# Mutating a minibinder against a bacterial DUF86 domain-containing protein

Target sequence: MKGQLSDKARLNHILDAILAIEGYTNGISFSEFADSSEKTFATVKQFEIVGEAANRITDKTRELDPDIKWSRIIGLRNILVHDYYIVDQSIIWEIIEDDLLNLKSQIEELIDRI

Starting binder: QKELDSLFATAAYYIERLREIEEAAREYERDGDDDDDDTIEFLYYIIERLKRKLRKVIRRIRRALA

Folding the sequences together gives this model.
């Protein structure tokens, strides 16, 4: 219970960050996203939050859904913090388009299981 | 023409990004720090993504030139 309660809080932080990213990018084009430093900085910050929270999720909880790419999520945060130039606005946008909705569903399901 | 020029520019972008990111991944691997495993995993994921996108663009260029 103790470790799972903490994991549930961390999963909710991940979900909140995903919802924020969706809010920043809903209904806009890549051009509009890339031209807004406010939206791009906010999105990068939310991805850093996602990776930080993911890094603190226990192995017990991670084993409940082995299809979640925990290492990729944490690795994105590490790059954004240490080597930000590697992931430009185009790569961020593609991650949002291709991966975010699936991750959201996986996190929602995992929250309900613990 | 305009579409073909855009495809060449897109291919050039992916090629340069791949070169940069592959070099970064090699640098992380050479350092041998176990704490970098997550970072390396992410870099390889992005490399594979960019390779797939580049292959698609190259196929479109070939069709346009045929």
């Amino acid at each position: 219970m103790k470790g799972q309660l903490s994991d549930k809080a961390r999963l909710n932080h991940i979900l909140d960050a995903i919802l924020a990213i969706e809010g920043y990018t809903n209904g806009i084009s890549f051009s509009e996203f890339a031209d807004s430093s406010e939206k791009t900085f906010a999105t990068v910050k939310q991805f850093e939050i996602v990776g930080e929270a993911a890094n603190r999720i226990t192995d017990k909880t991670r084993e409940l859904d082995p299809d979640i790419k925990w290492s990729r999520i944490i690795g994105l945060r590490n790059i954004l913090v240490h080597d930000y130039y590697i992931v430009d606005q185009s790569i961020i946008w593609e991650i949002i388009e291709d991966d975010l909705l699936n991750l959201k569903s996986q996190i929602e399901e995992l929250i309900d299981r613990i | 023409q305009k579409e073909l020029d855009s495809l060449f520019a897109t291919a050039a972008y992916y090629i340069e990004r791949l070169r940069e990111i592959e070099e970064a991944a090699r640098e992380y691997e050479r350092d041998g720090d176990d704490d970098d495993d997550d970072t390396i995993e992410f870099l390889y994921y992005i490399i594979e993504r960019l390779k797939r996108k580049l292959r698609k663009v190259i196929r479109r260029i070939r069709r346009a030139l045929a």

Every structure and outcome here is a computed prediction, not a laboratory measurement.

## D to Q at position 38, E to Y at position 41

The takeaway for this pair: predicted binding deteriorates sharply from the starting design, which remains our template. Both new side chains still touch target S71, but position 38 stops hydrogen bonding to it, and binder R49 loses its bond to the backbone of target E94. Packing alone may not replace these polar links.

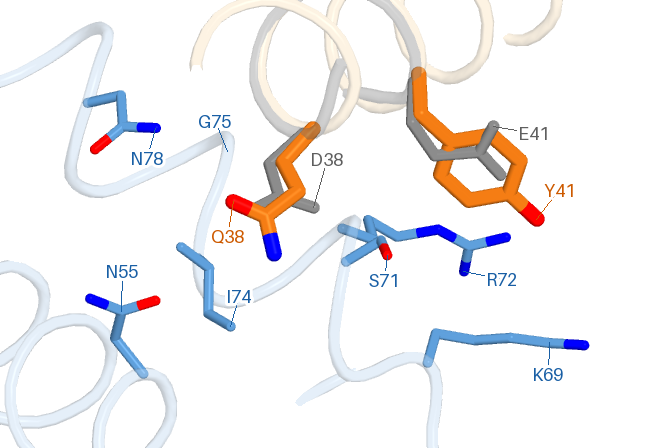
Binder positions 38 (D to Q) and 41 (E to Y) near target S71, with old side chains gray, new ones orange and target residues blue. Each close-up shows one of several predicted models, with close polar atoms joined by dashes; the text counts only contacts that most of the models share.

## A to R at position 24, L to Y at position 50

These mutations render the binder more potent in the prediction, and the mutant becomes the template. On helix 1, the small A24 hardly reached the target, whereas the long, positive R24 forms a salt bridge with target D83. On helix 2, Y50 turns an idle position into one that hydrogen bonds to target D88 and rests against I91. Either could explain the gain.

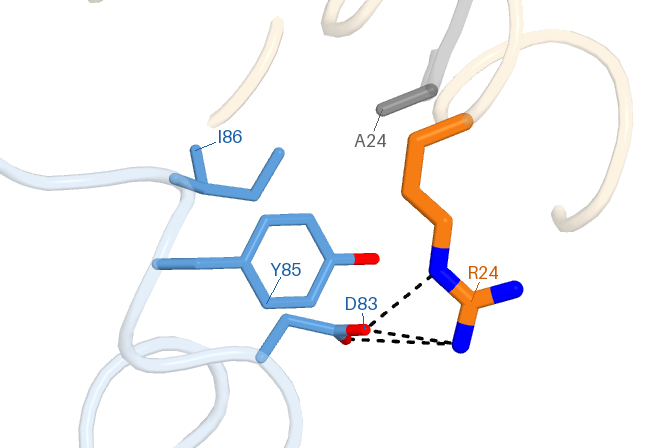
A to R at position 24, beside target D83, Y85 and I86.

## I to T at position 21, D to H at position 38

This pair is expected to leave the complex about as strong, so the template stays. The smaller T21 nearly loses touch with target I86, while H38 preserves the hydrogen bond to target S71. A negative charge seems unnecessary at position 38.

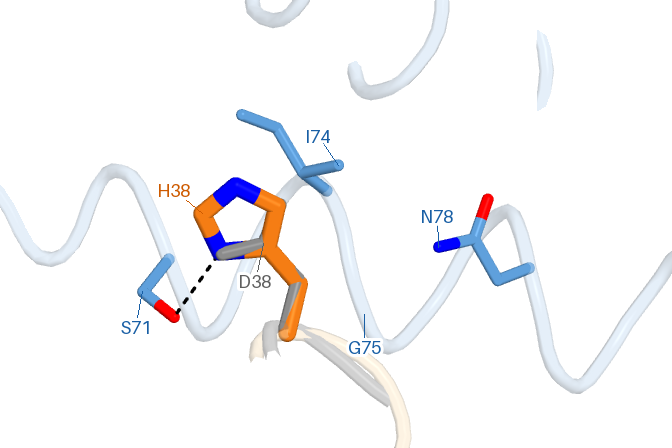
D to H at position 38, beside target S71 and I74.

## I to M at position 21, E to I at position 41

With these mutations, the binder likely ranks below the template. M21 still meets target I86 and I41 still meets target S71, so the contacts do not explain the decline.

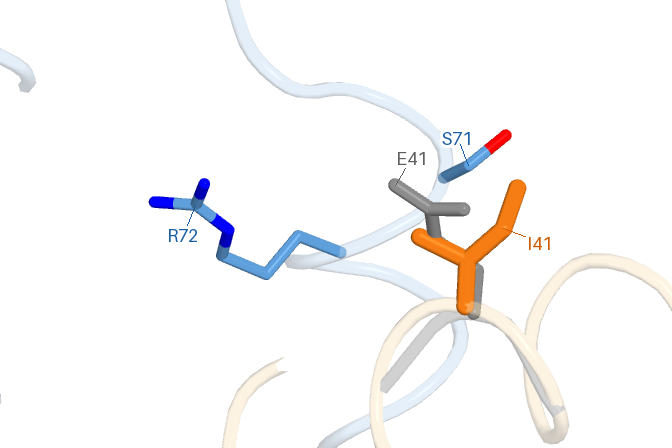
E to I at position 41, beside target S71 and R72.

## Y to H at position 28, F to L at position 42

The modeled complex suggests that this pair greatly loosens binding. H28 loses tyrosine's hydrogen bond to target D83. The ring of binder F42 spanned target R72, G75, L76, I79, V87 and I95; leucine reaches only G75, L76 and I79, probably underfilling this largely hydrophobic patch.

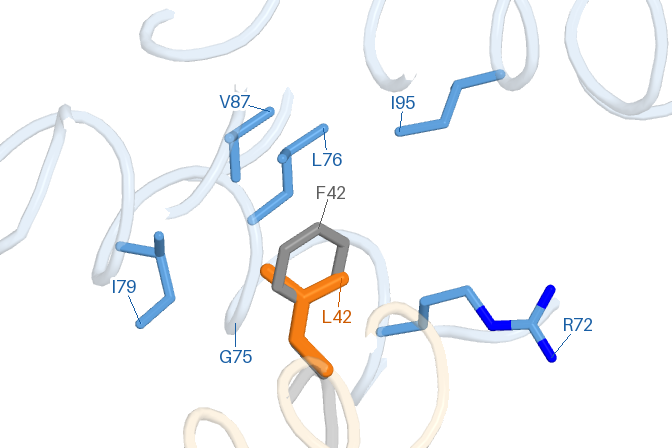
F to L at position 42, among target G75, L76, I79 and V87.

## Y to N at position 28, E to S at position 41, L to F at position 43, R to N at position 49

This mutant loses much of its predicted affinity. N28 no longer reaches target D83, and neutral N49 trades salt bridges with target E94 and D98 for a hydrogen bond to E94. S41 stays against target S71, and F43 adds contact with target I86, apparently too little to compensate.

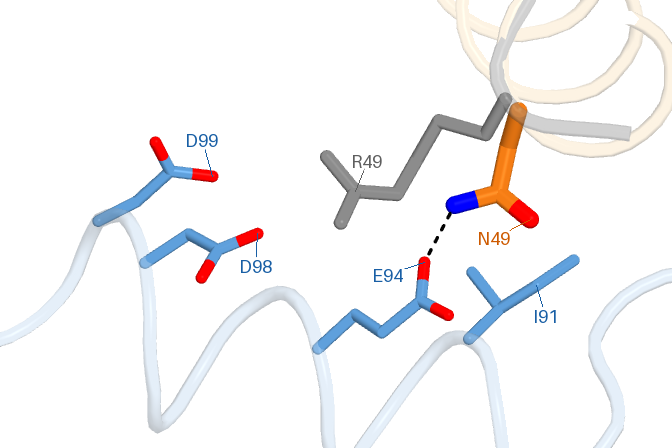
R to N at position 49, near target E94 and D98.

## R to Q at position 17, I to T at position 21, T to Q at position 39, K to A at position 53

Here, computed binding deteriorates severely. Q17 gives up arginine's hydrogen bonds to the backbone of target Y85 and I86, T21 withdraws from I86, and A53 cannot form a salt bridge with target E94. Q39 still bonds to target N78, which makes the losses at 17 and 53 the likelier causes.

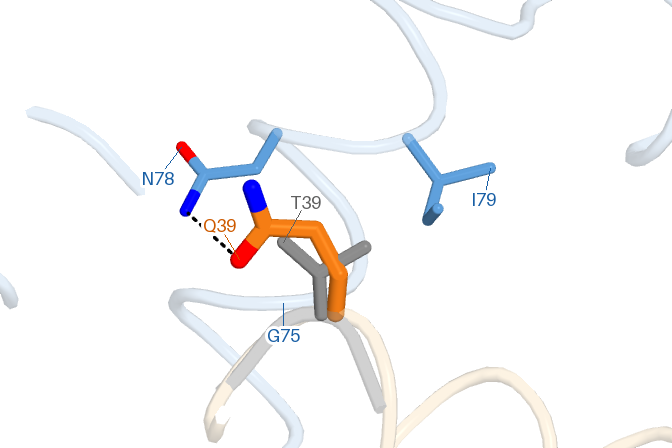
T to Q at position 39, beside target N78 and I79.

## T to N at position 39, Y to W at position 45

These mutations render the modeled binder neither more nor less potent, and neither is kept. N39 retains the hydrogen bond to target N78. W45 loses tyrosine's bond to target D99 but spreads its larger ring over R72, I95 and D99, perhaps an even trade.

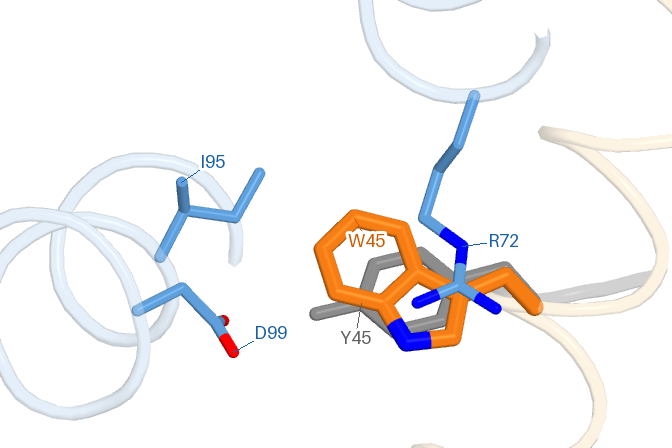
Y to W at position 45, beside target R72, I95 and D99.

## Y to F at position 28, T to V at position 39, F to Y at position 42, Y to F at position 50

Note that this set is expected to weaken the complex drastically. No reliable binding arrangement emerges, so the new contacts are unknown. Chemically, positions 28, 39 and 50 lose hydroxyls from side chains that bonded to target D83, N78 and D88, while position 42 gains one in a greasy patch.

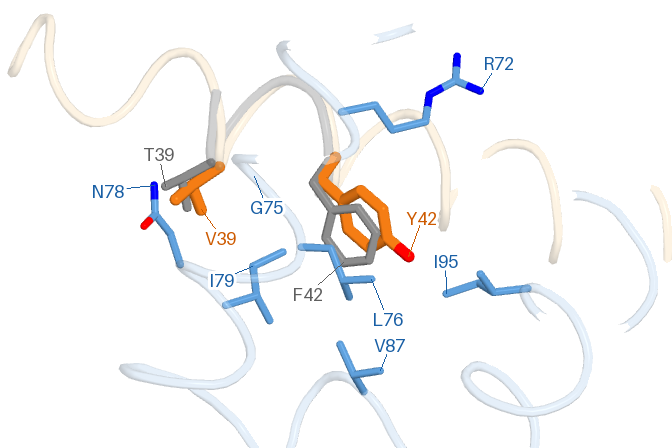
F to Y at position 42 and T to V at position 39, with target G75, N78 and I79.

## R to L at position 24, T to N at position 39

With this pair, the binder likely ranks alongside the template, which stays. L24 lies against target D83 without a salt bridge, and N39 again bonds to target N78. The bridge may be dispensable, or offset by a new one between binder E41 and target R72.

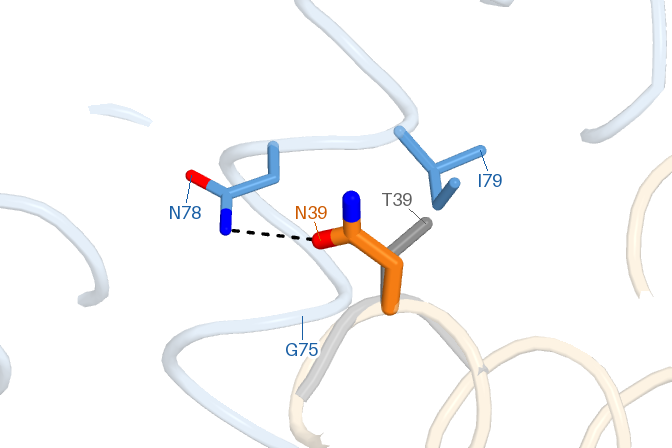
T to N at position 39, beside target N78 and I79.

## Q to N at position 1, D to H at position 38, Y to W at position 45, I to L at position 46

The modeled complex suggests that these mutations tighten binding, and all enter the template. Position 1 makes no lasting target contact, H38 keeps the bond to target S71, and W45 exchanges the bond to target D99 for packing against I95. L46 settles onto target I91, which isoleucine only grazed. Since H38 and W45 appeared earlier in neutral mutants, leucine's fit is a plausible contributor, though it is not tested alone.

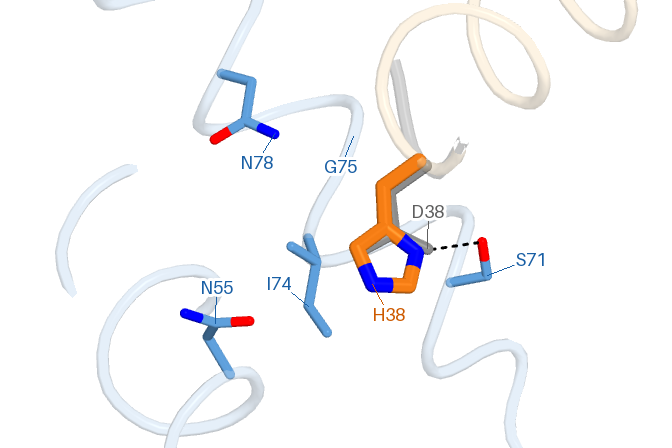
D to H at position 38, beside target S71, I74 and N78.

## R to P at position 24, F to I at position 42

This mutant suffers a large loss of predicted affinity. P24 leaves target D83, as does binder Y28, possibly because proline distorts helix 1. I42, like leucine before it, falls short of target V87.

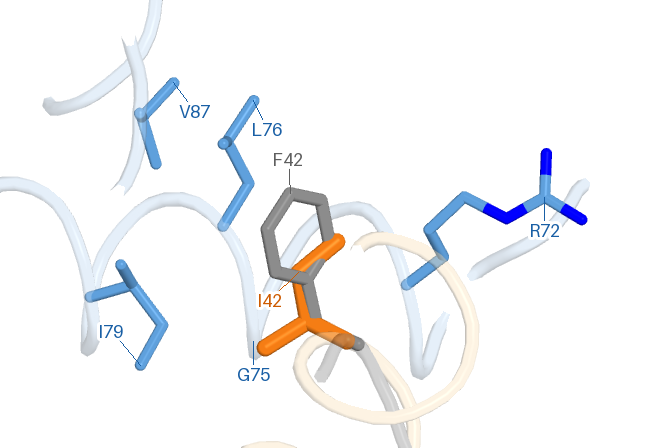
F to I at position 42, among target L76, I79 and V87.

## E to D at position 20, H to L at position 38, L to M at position 43, Y to E at position 50

The takeaway for this set: predicted binding deteriorates steeply. D20 loses contact with target Y85, and L38 cannot hydrogen bond to target S71. E50 replaces packing on target I91 with a negative charge near E94, which is probably repulsive. M43 adds contact with target I86 without rescuing the mutant.

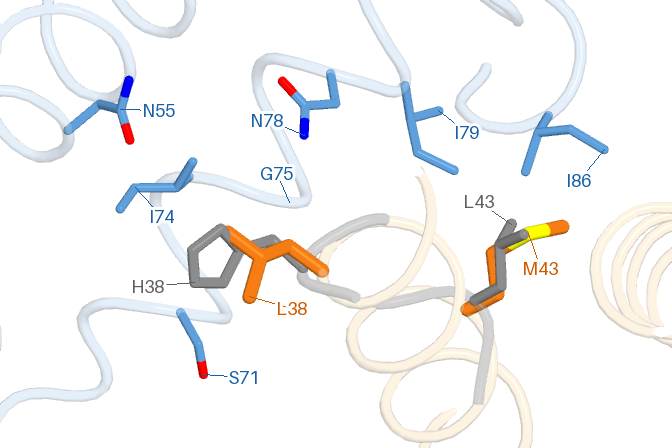
H to L at position 38 and L to M at position 43, near target S71, I79 and I86.

## T to N at position 39, K to Q at position 53

This pair renders the binder less potent in the prediction. N39 keeps the bond to target N78, but uncharged Q53 loses the salt bridge to target E94. N39 was tolerated earlier, so suspicion falls on position 53.

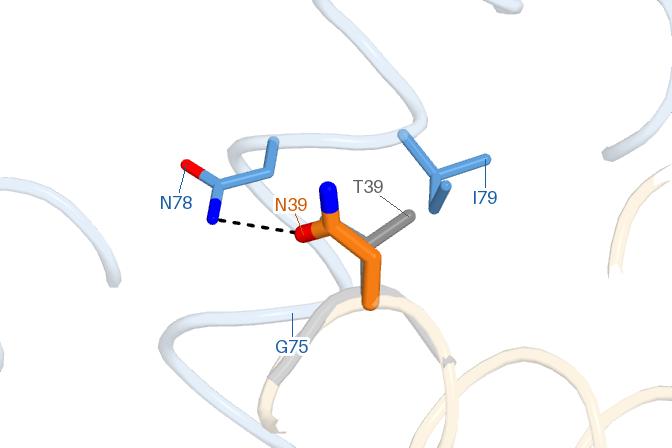
T to N at position 39, beside target G75, N78 and I79.

## D to A at position 33, K to Q at position 53

These mutations are expected to weaken the complex. Binder position 33 sits in a loop, with no stable target contact before or after. Q53 again only brushes target E94, strengthening the inference that lysine's charge matters.

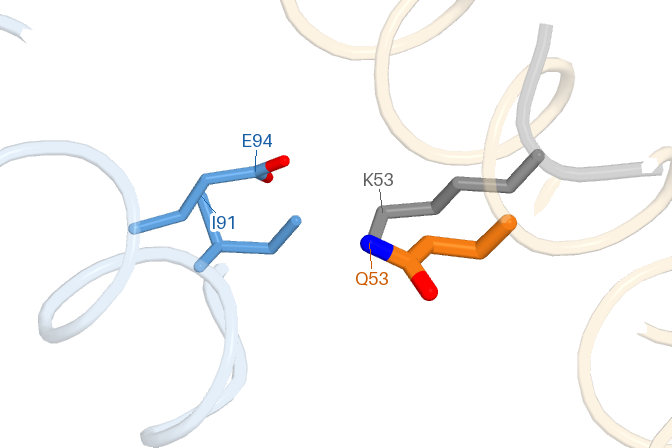
K to Q at position 53, near target I91 and E94.

## E to Q at position 20, Y to D at position 28, F to M at position 42, Y to N at position 50

With this set, the binder likely ranks far below the template. Q20 slips from target Y85, D28 leaves target D83, M42 misses target V87, and N50 leaves target I91. Removing several aromatic rings plausibly costs packing, but the blame cannot be divided.

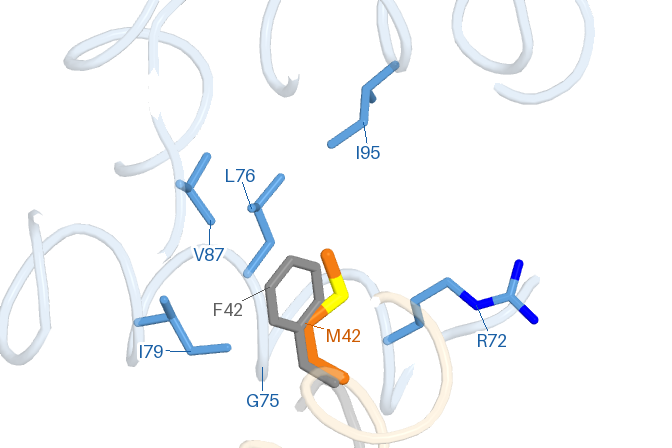
F to M at position 42, among target R72, L76, I79 and V87.

## R to S at position 17, R to Y at position 24, E to D at position 41, L to I at position 46

The modeled complex suggests much looser binding for this mutant. Short S17 loses the bond to the backbone of target I86. Y24 replaces the salt bridge to target D83 with a hydrogen bond, while binder Y28 loses its own bond there. D41 and I46 keep their contacts with target S71 and I91, so helix 1 seems the likelier source of the loss.

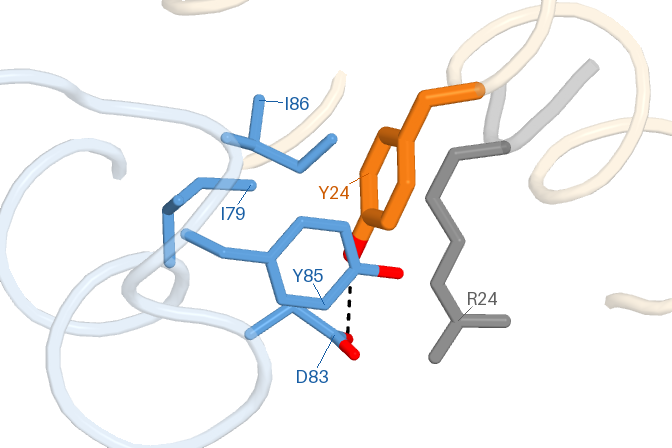
R to Y at position 24, beside target D83, Y85 and I86.

## What the predictions favor

The best design carries N1, R24, H38, W45, L46 and Y50. It has a confidently modeled interface and is predicted to bind better than the starting design.

Final binder: NKELDSLFATAAYYIERLREIEERAREYERDGDDDDDHTIEFLYWLIERYKRKLRKVIRRIRRALA

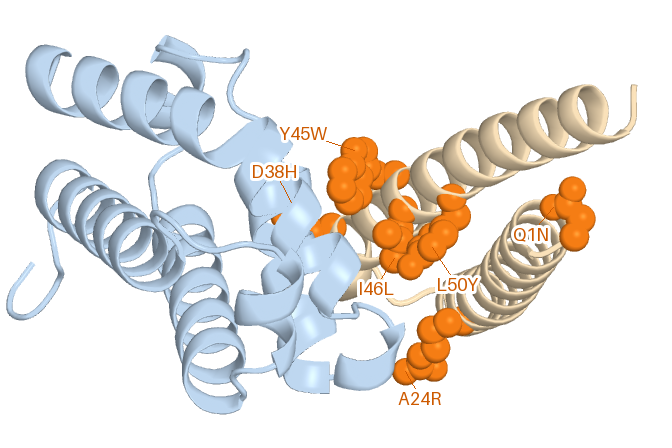
The final complex, with the target pale blue, the binder pale orange and side chains that differ from the start as orange spheres.

Mutations always came in groups, so each preference is an inference. On binder helix 2, the predictions favor phenylalanine at 42 to fill the patch around target L76, I79 and V87, with an aromatic ring at 45 over target R72 and with L46 and Y50 against target I91. Positions 38 and 39 suit side chains that hydrogen bond to target S71 and N78: H or D at 38, and T or N at 39. Positive R49 and K53 complement target E94 and D98.

On binder helix 1, the predictions favor R17 reaching the backbone of target I86, Y28 bonding to target D83, and a long side chain such as R or L at 24.

They disfavor proline at 24, a negative charge at 50, and loss of positive charge at 17, 49 or 53. Every mutant that replaces binder Y28, E41 or F42 is also predicted to bind less well, although the contacts leave the role of E41 unclear.